Nanobody variants against an organic solvent tolerance-like domain

The target was an organic solvent tolerance-like N-terminal domain-containing protein from Rhodobacterales, possibly a single domain of it. Its site spanned beta strands and adjoining loops, with hydrophobic side chains lying among polar and charged ones.

Target sequence: MRHYILQSILTIAALAMGPSYAQNTGIALSPIEIDGSESVEVTADNLTVEQNTNSATFEGDAKVVQGELILSAKKITVQYNAEQSAIESVTATTNVMFSNGTEIAEAQSGIYKVSDGTLELSEDVVLIQGINTISGDILHLNLKTSRGKMTGNVKTVFLPKTDQ

Starting nanobody (VHH) sequence: EVQLLESGGGEVQPGGSLRLSCAASGFTFSSFFMSWYRQAPGKQREWVSTISKEGTTFYAESVKGRFTISRDNAKNTLYLQMSSLRAEDTAVYYCAAVAPKPGSHDIYKYWGQGTLVTVKP

This is the structural model for those sequences.
Amino acid sequence: MRHYILQSILTIAALAMGPSYAQNTGIALSPIEIDGSESVEVTADNLTVEQNTNSATFEGDAKVVQGELILSAKKITVQYNAEQSAIESVTATTNVMFSNGTEIAEAQSGIYKVSDGTLELSEDVVLIQGINTISGDILHLNLKTSRGKMTGNVKTVFLPKTDQ
Amino acid sequence: EVQLLESGGGEVQPGGSLRLSCAASGFTFSSFFMSWYRQAPGKQREWVSTISKEGTTFYAESVKGRFTISRDNAKNTLYLQMSSLRAEDTAVYYCAAVAPKPGSHDIYKYWGQGTLVTVKP
Repeated sequence: MRHYILQSILTIAALAMGPSYAQNTGIALSPIEIDGSESVEVTADNLTVEQNTNSATFEGDAKVVQGELILSAKKITVQYNAEQSAIESVTATTNVMFSNGTEIAEAQSGIYKVSDGTLELSEDVVLIQGINTISGDILHLNLKTSRGKMTGNVKTVFLPKTDQ
Repeated sequence: EVQLLESGGGEVQPGGSLRLSCAASGFTFSSFFMSWYRQAPGKQREWVSTISKEGTTFYAESVKGRFTISRDNAKNTLYLQMSSLRAEDTAVYYCAAVAPKPGSHDIYKYWGQGTLVTVKP
């Protein structure tokens, strides 16, 4: 009875045991097609521009979209480069949700670095991957490689349908 | 007791439409991510769509543009509006609810019993 749960956990770890991570537990995301030419769009109910910090703060149903990537939160602060020609990073606070179109994660804070394609989610982190649900303290995502790592009190829960 | 009760399934011709409903009780509906999954005969259960607590929607590529997920938190009800249905959409459709337990690493995850959708030529 527990064989499939243990084998599914081992299968996740075995899939994550790619070339570089034989000993690390990793999370393979669905392949993410990041088109470097796709714009970053931010929407919200309210916007405040903070010229002192070269940033913009979006509040109320704030959402950042780049291709299939979605980051939403109660509050999102966008940091621009010195030329104000591109977004460098996005910080999300409170009820943070991330999706690549397939996987969906929730947390209480997040930092997305646009040029690096990296996302770190923290505080009450849950990742929904198909029928599997994975929780932990910090989710580290490299969206260019479609690789992730959950760290801190990691737990995996799924309830596969039994034949009825 | 937690319950997720799906309804609205039935037989439909290709190109037709159906609206599925999932009535929820026994938990704080507005605090949960709500999802639809489906399982065709002989296949693994697959994800169809999710709606966040704040109403942000996500779709599997195979249903994008044809299905619309929505929620009514006042009625504790999740919906799936399906249009342009194809034979490949024939499956049992399941409602699911997910939330983290606050201050814990445990997860609430609940499933409904499913409703059958059959698309026939």

All structures and outcomes were computed, and none was measured. Residues are numbered sequentially along each chain, without an antibody numbering scheme.

Trial 1 changed binder histidine 105 to arginine in CDR3, and the variant ranked worse than the start. His105 had hydrogen bonded to target Asp137 and Asn153 and, through its backbone, to Ser135. The longer arginine may have fitted this polar spot poorly, but the complex could not be modelled reliably.

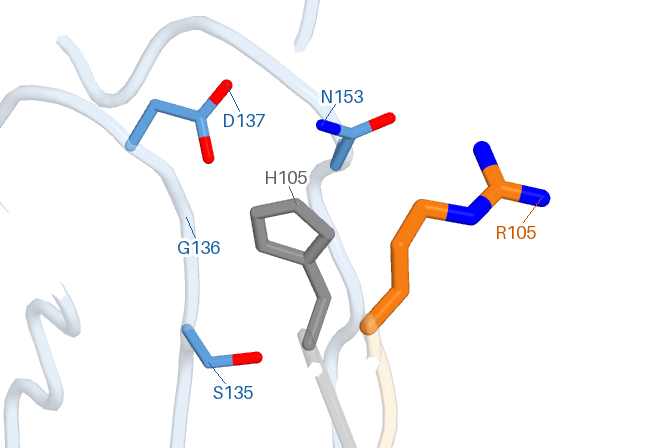
Histidine 105 to arginine near target Ser135, Asp137 and Asn153, with the old side chain gray, the new one orange and target residues blue. Only one of the repeated predictions is pictured each time, with dashes for its possible hydrogen bonds; the description keeps to bonds found in a majority of the models.

Trial 2 combined threonine 50 to isoleucine in CDR2 with aspartate 106 to glutamate in CDR3, and underperformed in silico. Thr50 had rested against target Ile104, while Asp106 formed a salt bridge with target Lys155. Both mutations added bulk, but the variant's placement was uncertain and neither could be singled out.

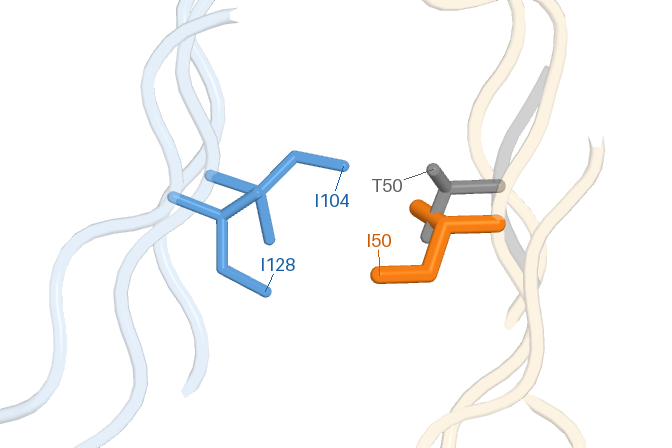
Threonine 50 to isoleucine beside target Ile104 and Ile128.

Trial 3, phenylalanine 58 to tryptophan in CDR2 with histidine 105 to leucine, ranked far worse. Phe58 had covered target Ile70, Met97, Ser99 and Ile104. No dependable complex emerged, although an oversized ring or the loss of histidine's side-chain hydrogen bonds could have contributed.

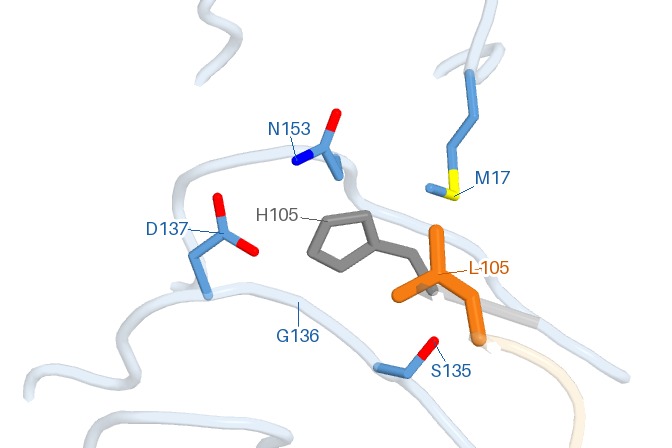
Histidine 105 to leucine near target Ser135, Asp137 and Asn153.

In trial 4, tyrosine 59 to serine in CDR2 ranked worse. Tyr59 had only grazed target Gly101, and the variant could not be placed with confidence, so the contacts did not explain the result.

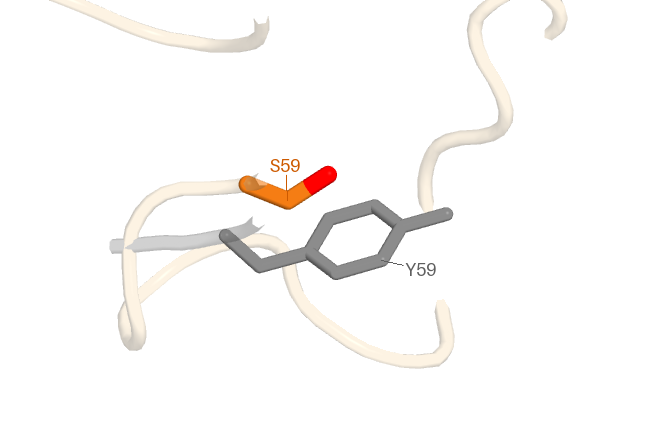
Tyrosine 59 to serine, with no target residue close enough to draw.

Trial 5 changed threonine 50 to leucine and underperformed in silico. The new geometry was uncertain. As with isoleucine, a larger, wholly nonpolar side chain may have suited the space beside target Ile104 less well than threonine.

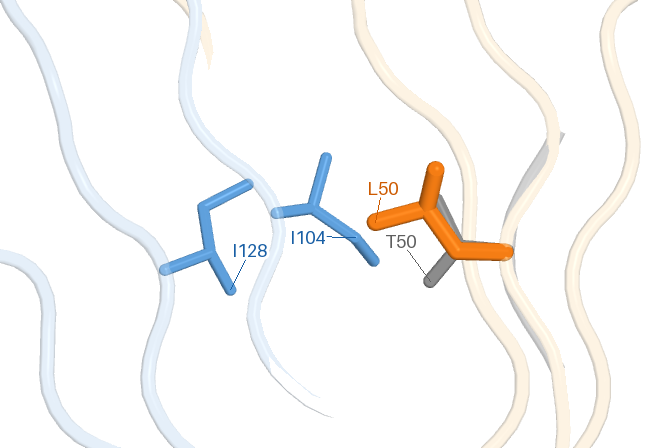
Threonine 50 to leucine, laid onto the earlier design's pose, beside target Ile104 and Ile128.

Trial 6, aspartate 106 to tryptophan, ranked far worse, leaving the start as the running best. A bulky neutral ring could not preserve the salt bridge to target Lys155. Without a trustworthy structure, the effects of size and charge could not be separated.

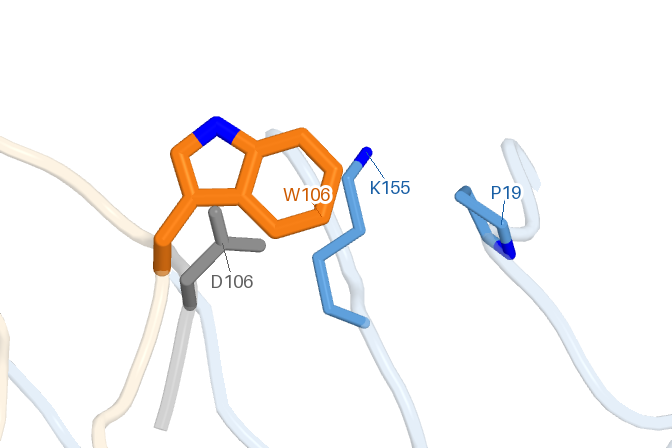
Aspartate 106 to tryptophan with target Pro19 and Lys155.

Trial 7 changed phenylalanine 33 to leucine in CDR1, ranked far better and became the running best. Leu33 kept the ring's contacts with target Met97, Glu106 and Ile128 but gave up Ile104. In the binder framework, Arg45 gained contact with target Ile131, and Trp47 lost target Thr102. The smaller hydrophobic side chain probably let the nanobody settle more comfortably on the strands.

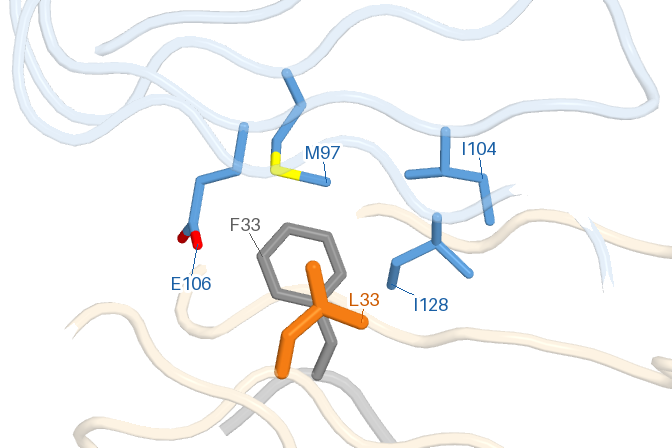
Phenylalanine 33 to leucine among target Met97, Ile104, Glu106 and Ile128.

Trial 8 introduced valine 98 to phenylalanine in CDR3 of the Leu33 design, and it ranked far worse. Val98 had only brushed target Val126 and Thr133, whereas the ring pressed against Ile128 and Thr133. Binder Lys109 lost its hydrogen bond to target Thr133, Leu33 lost target Glu106, and Ile107 exchanged target Ile134 for Val126. The ring seemed to make room by displacing its neighbours.

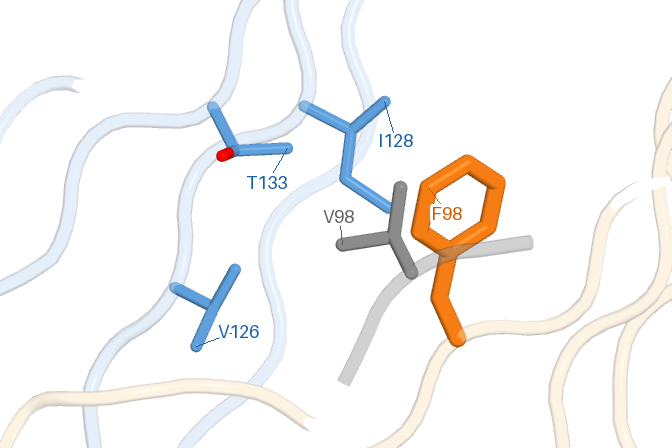
Valine 98 to phenylalanine near target Val126, Ile128 and Thr133.

Trial 9 paired phenylalanine 58 to tyrosine with isoleucine 107 to valine in CDR3, and underperformed by a wide margin. Tyr58 retained the same partners. Ile107 had spanned target Thr133, Ile134, Ser135 and Val157, but valine reached only Thr133. That reduced coverage was a plausible cause, although the tyrosine hydroxyl could not be excluded.

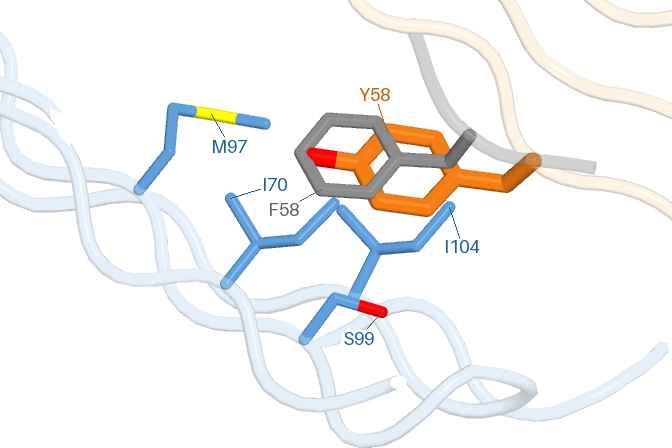
Phenylalanine 58 to tyrosine against target Ile70, Met97, Ser99 and Ile104.

In trial 10, leucine 33 to methionine with threonine 56 to alanine in CDR2 ranked worse. Met33 kept leucine's partners, and position 56 still just skimmed target Ser72. Elsewhere, binder Tyr37 lost packing against target Gly130, as did Ile107 against target Ile134. This suggested a small shift in seating, which either mutation might have caused.

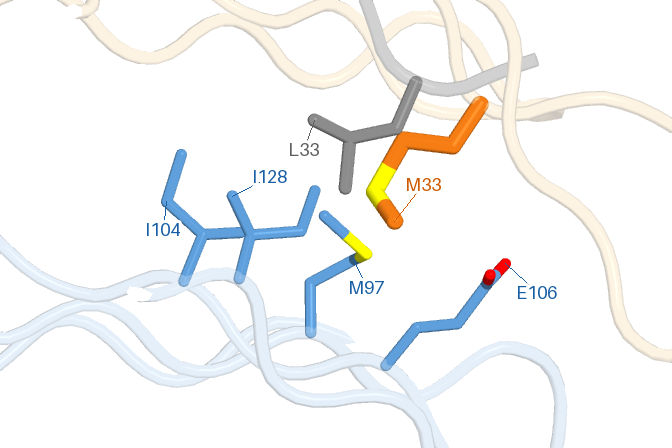
Leucine 33 to methionine among target Met97, Ile104, Glu106 and Ile128.

Trial 11, histidine 105 to serine, ranked about level with the running best and was not kept. Both residues touched target Asn153 and made a backbone hydrogen bond to target Ser135. In the Leu33 design, these contacts apparently did not require the histidine ring.

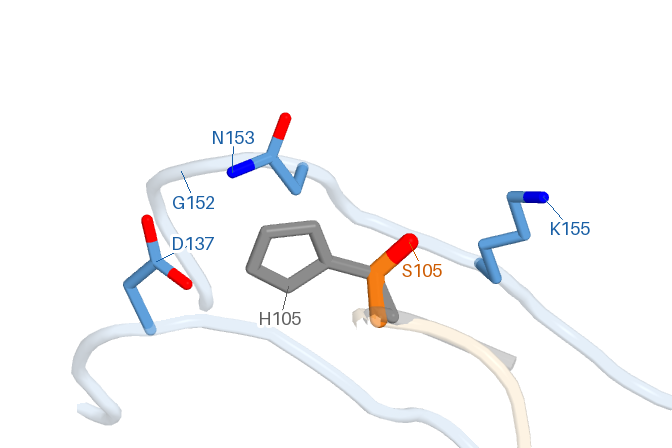
Histidine 105 to serine near target Asp137, Gly152, Asn153 and Lys155.

Trial 12 changed valine 98 to tyrosine and underperformed heavily in silico. Like phenylalanine, tyrosine lay against target Ile128 and Thr133, and the same contacts of binder Leu33, Ile107 and Lys109 disappeared. The repeated pattern pointed to aromatic bulk as the problem.

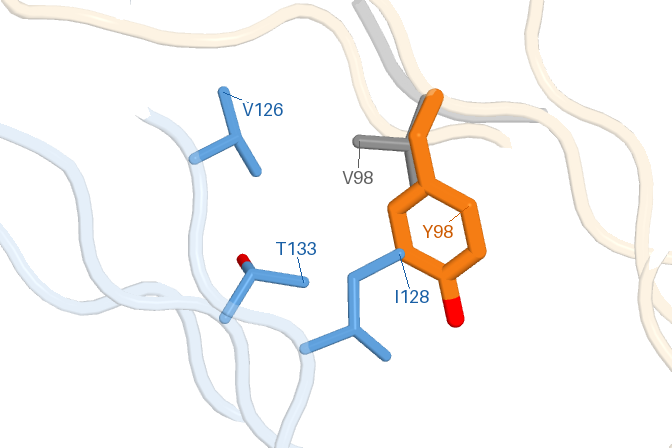
Valine 98 to tyrosine near target Val126, Ile128 and Thr133.

In trial 13, phenylalanine 58 to glutamate ranked far worse. Glutamate hydrogen bonded to target Ser99 and touched Gly101 and Ile104, but no longer reached Ile70 or Met97. Binder Leu33 and Ser52 also lost target Met97, and Trp47 lost target Ile104. The new hydrogen bond apparently could not compensate for placing a charge on a largely hydrophobic patch.

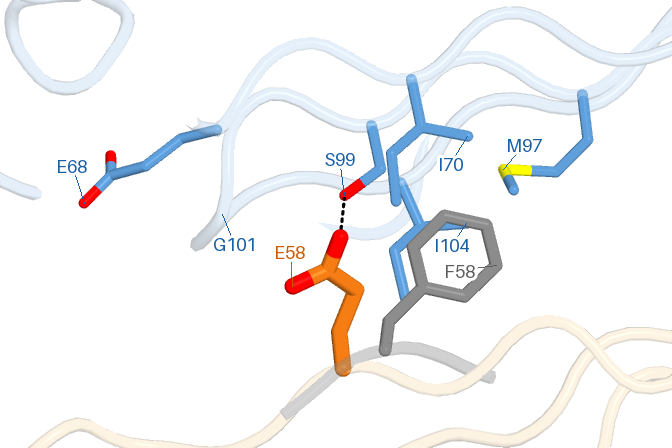
Phenylalanine 58 to glutamate near target Ile70, Met97, Ser99, Gly101 and Ile104.

Trial 14 combined threonine 50 to isoleucine with lysine 109 to histidine in CDR3, and ranked far worse. Ile50 reached target Ile128 as well as Ile104. However, the shorter histidine lost lysine's hydrogen bonds to target Thr133 and the Ile131 backbone. That loss may have mattered, but Ile50 had already appeared in a poorer variant, so the cause remained unresolved.

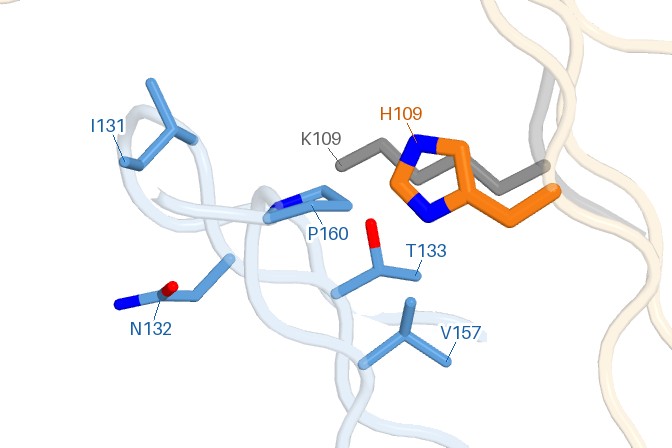
Lysine 109 to histidine near target Ile131, Thr133 and Val157.

Trial 15, aspartate 106 to glycine, outperformed the running best in silico and was carried forward with Leu33. The salt bridge to target Lys155 vanished, leaving only glancing contact with Lys155 and Ser135. The contacts did not explain the gain. Glycine may have relaxed the loop, and exposed salt bridges often contribute little.

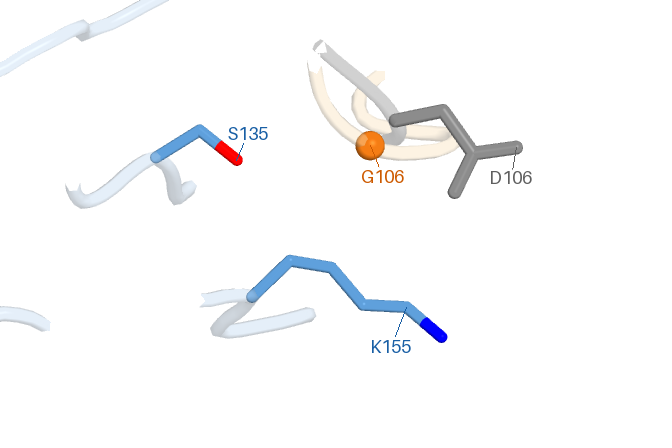
Aspartate 106 to glycine beside target Ser135 and Lys155.

In trial 16, threonine 56 to tyrosine with serine 104 to phenylalanine in CDR3 ranked worse. Where threonine had scarcely reached the target, Tyr56 lay across its Lys63, Ile70, Ser72 and Met97. Position 104 had no persistent contact before or after. Binder Leu33 and Ser52 lost target Met97, Trp47 changed partners, and binder Glu54 approached the like-charged target Glu106. These disturbances may have outweighed the added packing, though neither mutation was tested alone.

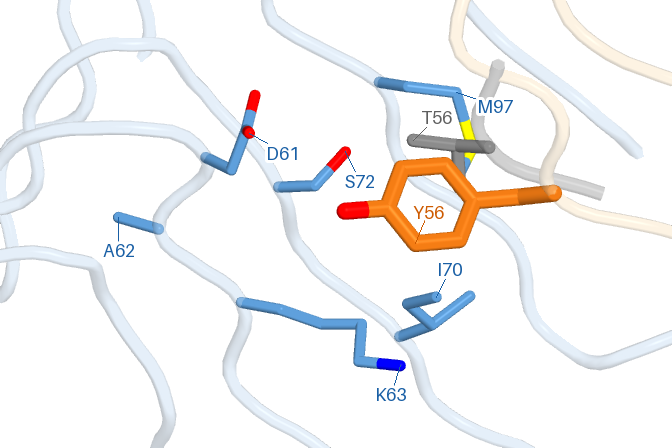
Threonine 56 to tyrosine near target Lys63, Ile70, Ser72 and Met97.

Trial 17 combined proline 100 to valine with glycine 106 to aspartate, both in CDR3, and ranked better, becoming the running best. Pro100 had touched target Asp124 and Val126, whereas valine touched Val126 and Ser135. Asp106 restored the salt bridge to target Lys155. New backbone hydrogen bonds joined binder Gly103 to target Asp124, and Ser104 to target Asn153 and Lys155, while binder Arg45 and Trp111 lost target Leu159. Removing proline's constraint may have let the loop lie closer to the target.

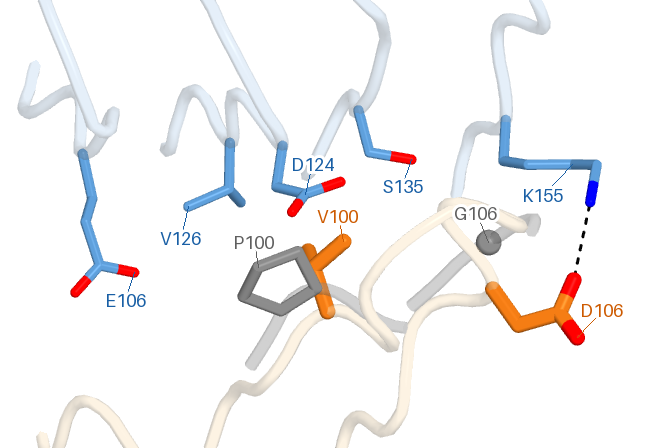
Proline 100 to valine and glycine 106 to aspartate near target Asp124, Val126, Ser135 and Lys155.

This design was the overall best and ranked far better than the start, with a confidently predicted interface. It carried phenylalanine 33 to leucine and proline 100 to valine. Only Val100 distinguished it from the lower-ranked trial 7 design, which supported a benefit from valine when Asp106 was present.

Final nanobody sequence: EVQLLESGGGEVQPGGSLRLSCAASGFTFSSFLMSWYRQAPGKQREWVSTISKEGTTFYAESVKGRFTISRDNAKNTLYLQMSSLRAEDTAVYYCAAVAVKPGSHDIYKYWGQGTLVTVKP

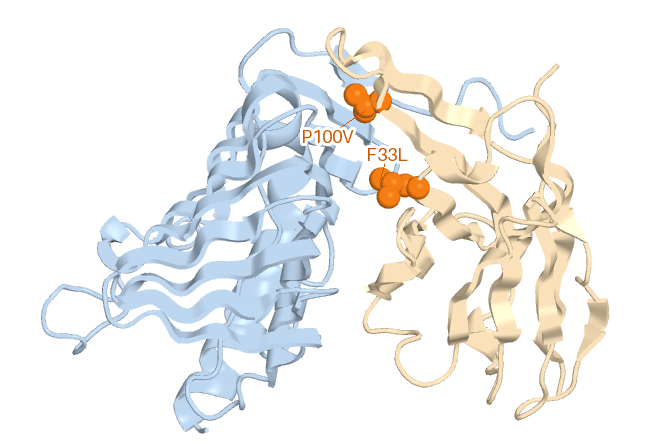
The final complex, with the target pale blue, the binder pale orange and the changed side chains, Leu33 and Val100, as orange spheres.

The predictions favored closely fitted hydrophobic coverage of target Ile70, Met97 and Ile104. On the binder, that meant leucine at 33 over phenylalanine or methionine, phenylalanine at 58 over a charged residue, and a small threonine at 50. Along target Ile131 to Ser135, the best designs kept Ile107 for its reach and Lys109 for its hydrogen bonds, although both were changed only in paired mutations.

Elsewhere in CDR3, the predictions favored valine at 98 and 100, with the loop backbone able to hydrogen bond to target Asp124, Asn153 and Lys155. Binder position 105 accepted histidine or serine, and 106 aspartate or glycine. The main thing to avoid was added bulk, especially aromatic rings at 98 or 106, since extra local contact repeatedly came with losses elsewhere in the modelled interface.